# A nanobody against a bacterial molybdenum-binding regulator

The target is a molybdenum-binding transcriptional regulator from bacteria, possibly just one domain of it.

Target sequence: MSKASSKTAQLKPRFRITLHGEIALGPGKVDLLEAIGRTGSISAAAREIGLSYRRAWGMVDTMNQCFKSPLVARSKGGAGGGGAELTVLGQGVIDRYRTMETKALKTVQAEWKSLSKHLNTK

The site centres on a target helix carrying V88, L89, Q91, G92, D95 and R96. Beside it lie strand residues A73, R74, S75, E85 and L86, and loop residues S69 and T87.

The binder is a nanobody, numbered sequentially along its chain.

Starting design: QVQLQESGGGLVQAGDSLRLSCAASGRTDSILFMGWFRQAPGKEREFVAGIYDFGGITHYADFVKGRFTISRDNVKNTVYLQMNSLKPEDTAVYYCAALPPDSLSIYSGANAYWGQGTQVTVSS

Folding the sequences together gives this model.
Amino acid sequence: MSKASSKTAQLKPRFRITLHGEIALGPGKVDLLEAIGRTGSISAAAREIGLSYRRAWGMVDTMNQCFKSPLVARSKGGAGGGGAELTVLGQGVIDRYRTMETKALKTVQAEWKSLSKHLNTK
Amino acid sequence: QVQLQESGGGLVQAGDSLRLSCAASGRTDSILFMGWFRQAPGKEREFVAGIYDFGGITHYADFVKGRFTISRDNVKNTVYLQMNSLKPEDTAVYYCAALPPDSLSIYSGANAYWGQGTQVTVSS
């Protein structure tokens, strides 16, 4: 996971949606979906965000099983013989998840400001 | 299975506004995303704007630049495209599109249900 500049403290919401004991969606899985959208390939997406190919496929498989329609589908073309694309649902899931993060941060700004003044930023 | 009826096109002058409507009927429970594409003569069909059925999440093409606003009435299964500050280059046939969840891209319209199109003509 790449780090943002750590000159100041940051609050990062990390929502996890669970279903039947599985994590249907979480921060790592949304990062992977976004990388698949950028690269058109599960293997390239995995490299971009620092995951093994086997783990990235397992995450895609879990997400596709947890939702009523697949989030990622295979497509023709792409380097290495097999491509991957986000479905309409896959893009919609990313969009909603990022919106939830933004709204959560806005909602708790006062509490965050109060807490953050006690952090040892030196 | 899904029928789309567009309305609201017409001839207007540059700077004018138009509101397009698209009413969906049939098996609308399978449609996750609705939107508008346009095609000018001699050009490829291009994405204009779209909206998801929940949360009101919207997507716009870069050329829109805040001039168009898409909205959705889920009771009527209708989407609207409010087009303000129209320019002659907006002249095109505007197509309503409806996409089920497993369609492969909101921007290409692959596997979309399509309306018949409504002509928008903007004169200088």

Every structure and effect here comes from a computer prediction, with nothing measured. Each design adds substitutions to the best nanobody so far, the baseline, and is compared with it.

## CDR2 and the tip of CDR3

The nanobody's Y52, in CDR2, rests against target V88 and G92 and hydrogen-bonds to their backbone. Y52S is a predicted loss for binding, and the model finds no reliable pose. Glycine leaves room on a helix surface, and serine is probably too short to fill it.

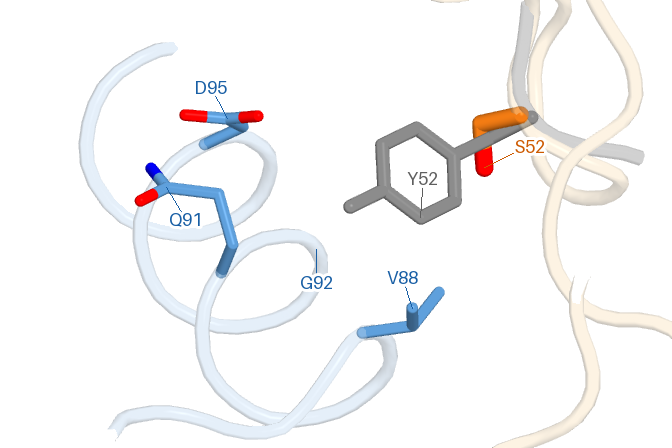
Y52S laid onto the earlier pose near target V88, Q91, G92 and D95, with the old side chain gray, the new one orange and target residues blue. Dashes in these pictures mark polar contacts in a single prediction; the text goes by what most predictions agree on, which may be fewer bonds.

Two changes are made to the binder: F54E and D102S. F54 leans on target R96 and bonds to it through its backbone, while D102 grazes target T87. The predicted outcome is an improvement, and both join the baseline. E54 and S102 only brush those same partners. A negative charge near arginine may help, but neither substitution is tested alone.

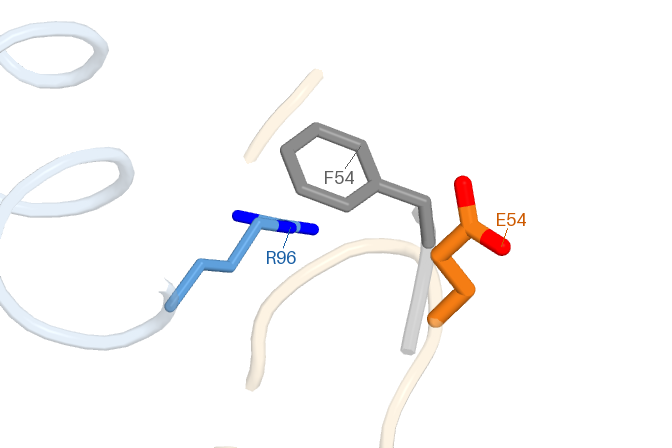
F54E beside target R96.

Next come S102Y and L104F in CDR3, where S102 skims target T87 and L104 lightly touches the strands around A73 and E85. Predicted binding worsens. F104 settles against A73, while Y102 still hardly reaches T87. The added contact does not explain the decline.

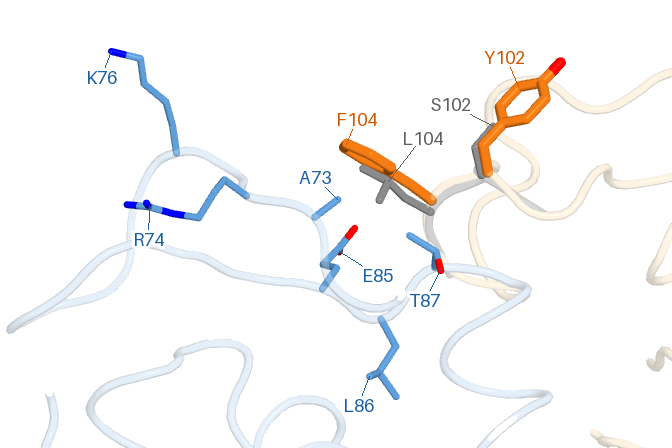
L104F and S102Y near target A73, R74, E85 and T87.

Y52D removes the ring over target V88 and G92, and S105Y changes a residue paired backbone to backbone with target L86. Together they are a large predicted loss, with no dependable pose. Putting a charge against valine is likely costly, though the bulk at 105 could also contribute.

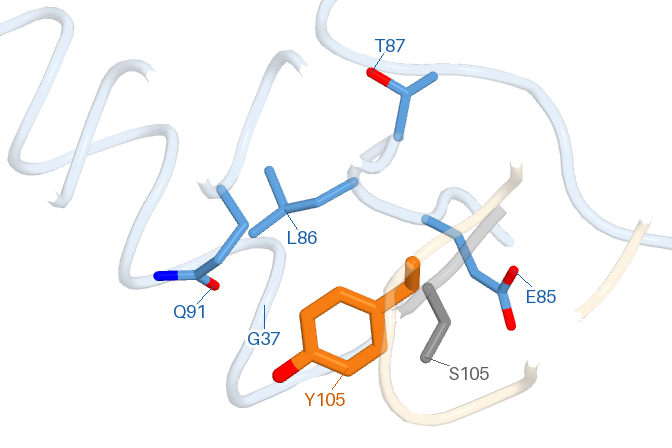
S105Y near target E85, L86, T87 and Q91.

Y52S is now made on the baseline carrying E54 and S102, again taking the tyrosine off target V88 and G92. The computed outcome is a steep decline, and the pose is uncertain. This substitution alone is enough to do that, which suggests the tyrosine anchors CDR2.

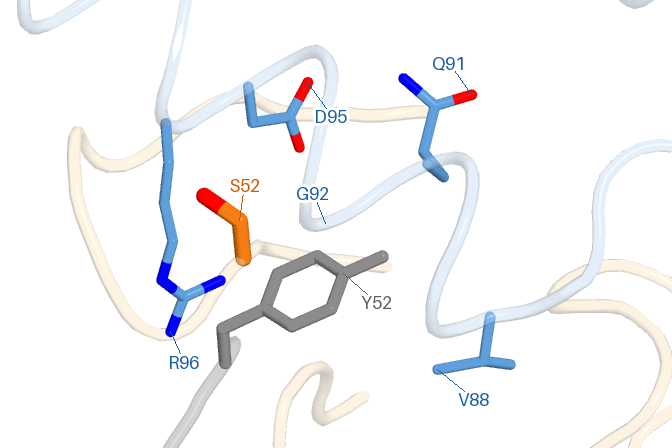
Y52S near target V88, Q91, G92, D95 and R96.

Another design combines Y52S, D53W, L104Q and S105L. Besides Y52's hold on the helix, these positions cover D53, which has no lasting contact, L104 at the target's strands, and S105, bonded to target L86. Predicted binding worsens sharply, and the nanobody cannot be placed with confidence. Y52S could account for this, so we learn little about the others.

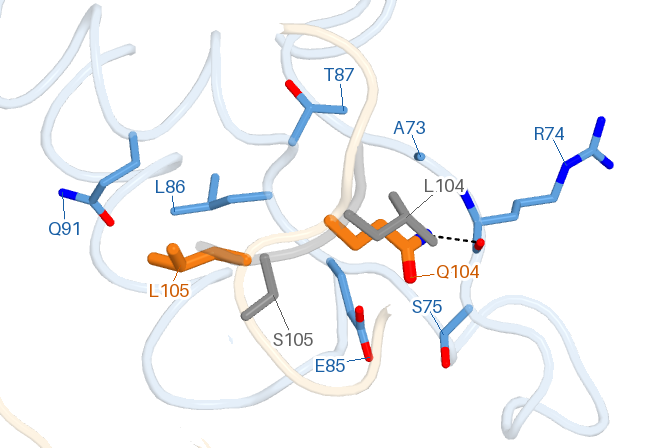
L104Q and S105L near target A73, S75, E85 and L86.

Y52S also appears with L99G, L104F and I106P. Y52, L99 and I106 all press on target V88, and L104 skirts the strands. The set is a large predicted loss, again without a trustworthy pose. It probably strips away much of the nonpolar cover around V88, though the individual costs cannot be separated.

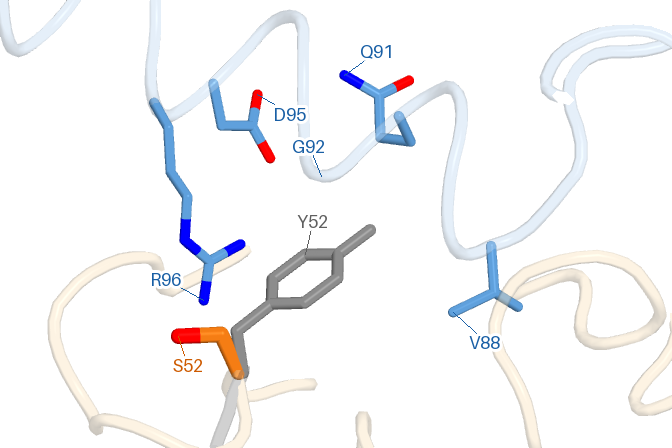
Y52S laid onto the earlier pose near target V88, Q91 and G92.

## The strands and the polar part of the helix

A single change is made to the binder: L104K, replacing the leucine that brushes the target's strands. The predicted outcome is essentially no change, so the baseline stays. K104 hydrogen-bonds to the backbone of target R74 and lies against E85. The nanobody's S103 gains contact with target V88, but S105 loses its bond to L86, so gains and losses may cancel.

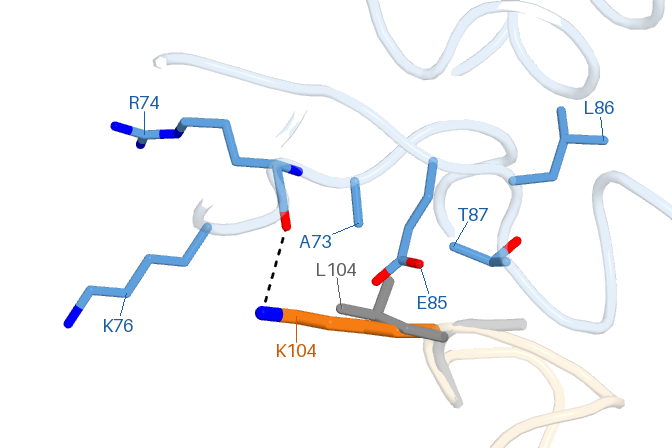
L104K near target R74, K76, E85 and L86.

In CDR2, I57 sits against target D95 and R96. With I57S, predicted binding improves, and the serine is carried forward. S57 stays against D95 and now hydrogen-bonds to it. The nanobody's Y52 also reaches target Q91, and the backbone of D53 bonds to R96. A small hydroxyl side chain likely suits this charged patch better than a branched hydrocarbon.

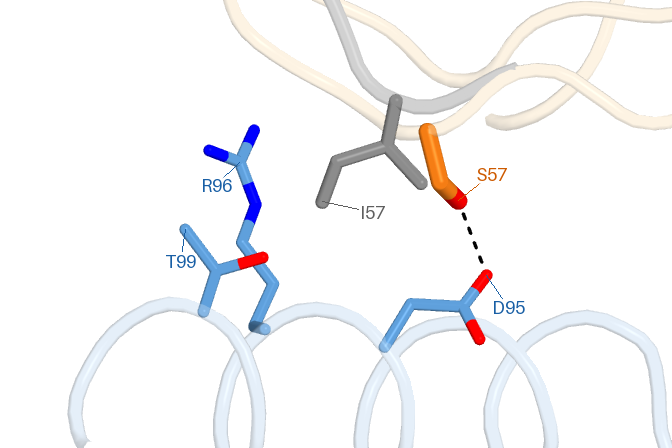
I57S near target D95, R96 and T99.

## The flank of CDR3

The nanobody's S108 has no steady contact with the target. S108T is predicted to be binding-neutral and is not kept. Threonine stays clear of the target too, so its extra methyl group presumably has little to act on.

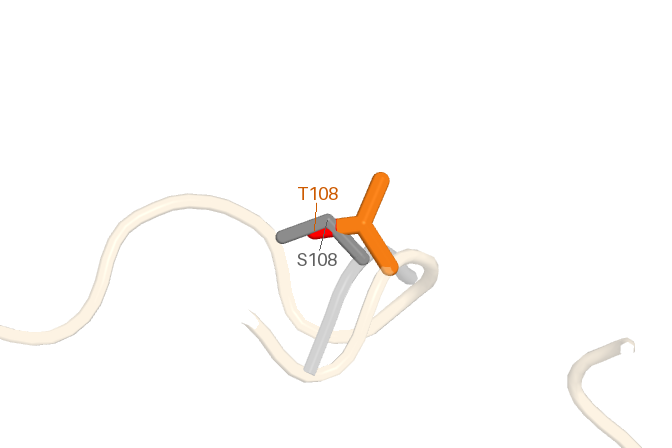
S108T, with no target residue close enough to draw.

The next substitution is A112G, at another CDR3 position away from the target. The computed outcome is an improvement, and G112 enters the baseline. Glycine makes no lasting contact either, so contacts do not explain the gain. Extra backbone freedom for the loop is one possibility.

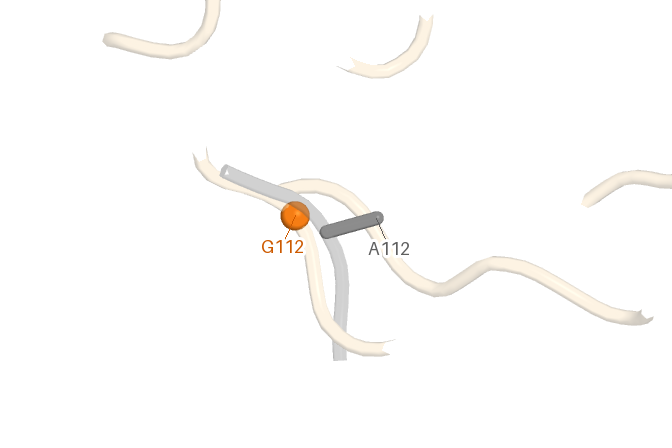
A112G, with no target residue close enough to draw.

S108T is tried with G112 in place, and S108 is still out of contact. Predicted binding holds, and serine stays. T108 again finds no partner, suggesting that this position accepts either side chain.

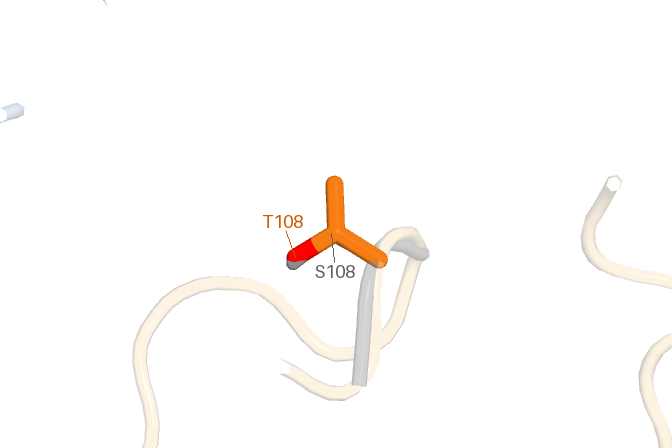
The S108T site, with no target residue in drawing range.

## The surface around target V88 and G92

The nanobody's Y52 now covers target V88, Q91 and G92 while bonding to the helix backbone. Y52F is a predicted loss for binding. F52 covers the same residues but has no hydroxyl for hydrogen bonding, which probably explains the cost. A new salt bridge from the nanobody's D53 to target R96 does not make up for it.

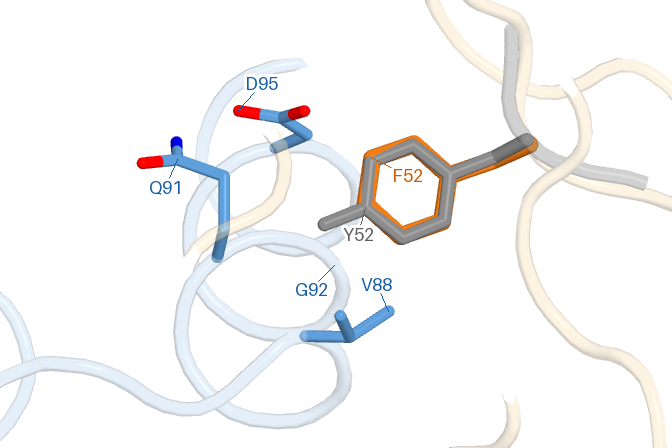
Y52F near target V88, Q91, G92 and D95.

Four changes are made to the binder: L32D, L99V, P101I and I106M. L32, in CDR1, touches target V88 and L89, P101 bonds to their backbone, and L99 and I106 flank V88. The predicted outcome is a steep decline, with no convincing pose. A charge on this greasy patch and a reshaped CDR3 are both plausible causes.

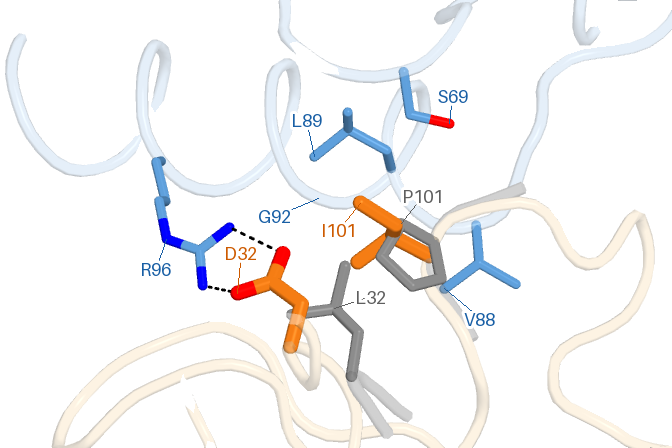
P101I and L32D near target S69, V88, L89 and G92.

Y52F is then paired with S108T, changing the tyrosine on the helix and a serine out of contact. Predicted binding worsens. F52 keeps the ring contacts without the hydrogen bonding, and T108 remains apart. The nanobody's D53 and G55 gain interactions with target R96, while P101 loses its bond to V88. The result resembles Y52F alone, pointing to the missing hydroxyl.

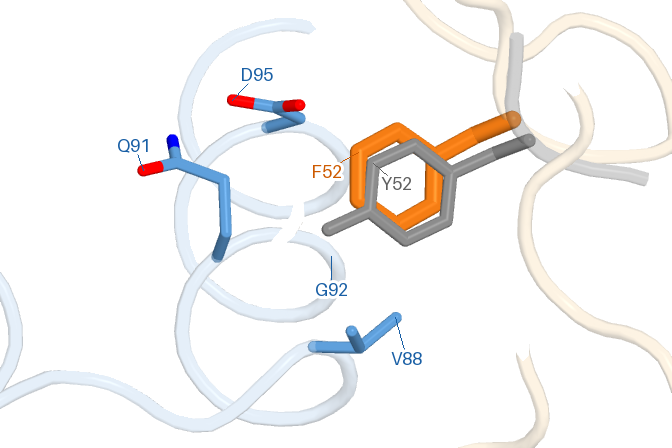
Y52F beside target V88, Q91, G92 and D95.

Y52F also comes with D53S, S103I and A110K. Y52 holds the helix, the backbones of D53 and S103 bond to target R96 and V88 respectively, and A110 is out of contact. This combination is a predicted gain and becomes the baseline.

I103 keeps the backbone bond and adds nonpolar contact with V88, and L104 settles onto target A73, S75 and E85. F52 still covers the helix. S53 and K110 have no steady partners, and E54 loses a backbone bond it had made to R96. Closer CDR3 packing may outweigh the missing hydroxyl, but no substitution can be credited individually.

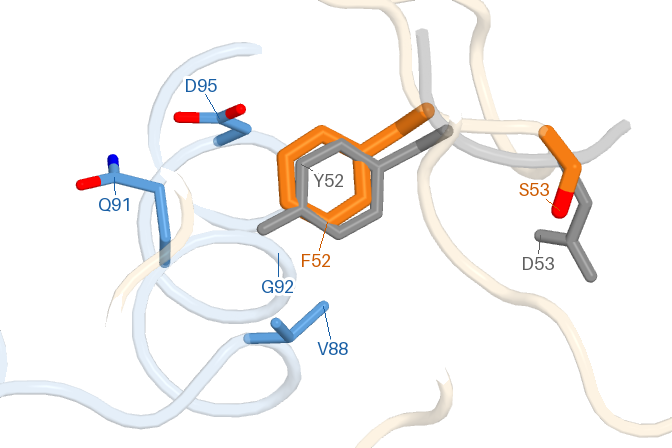
Y52F and D53S near target V88, Q91, G92 and D95.

## What this target wants

That last design is the best overall. It carries Y52F, D53S, F54E, I57S, D102S, S103I, A110K and A112G, has a confidently modelled interface, and is predicted to bind far better than the start.

Final sequence: QVQLQESGGGLVQAGDSLRLSCAASGRTDSILFMGWFRQAPGKEREFVAGIFSEGGSTHYADFVKGRFTISRDNVKNTVYLQMNSLKPEDTAVYYCAALPPSILSIYSGKNGYWGQGTQVTVSS

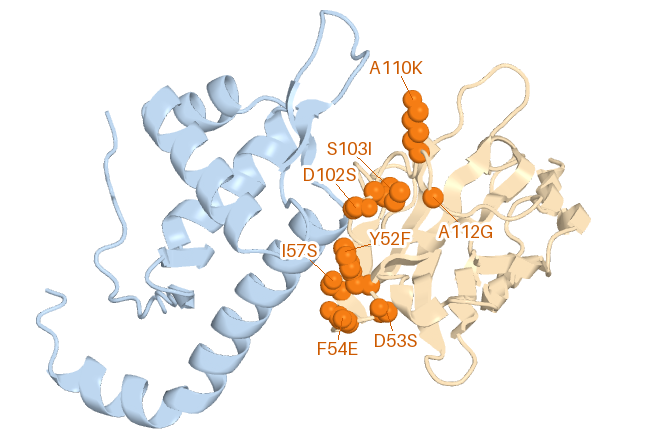
The final complex, with the target pale blue, the binder pale orange and side chains that differ from the start as orange spheres.

The predictions favor nonpolar cover for target V88 and L89, supplied by the nanobody's L32, L99, I103 and I106. They favor an aromatic ring at binder position 52, over target G92. Tyrosine does better than phenylalanine in direct comparison, although phenylalanine works in the final combination.

CDR3 also grips through its backbone, with P101, I103 and S105 bonding to target L86, V88 and L89. At binder position 104, leucine or lysine suits the neighbouring strands. Target D95 is best met by polar partners, here a small serine at 57 alongside H59. Glycine at 112 is favored for reasons the contacts do not reveal.

The predictions argue against serine at 52, and against combinations that put aspartate at 52 or 32 or thin the cover around target V88. The aromatic pair at 102 and 104 also fares poorly, and extra bonds to target R96 do not guarantee a better design.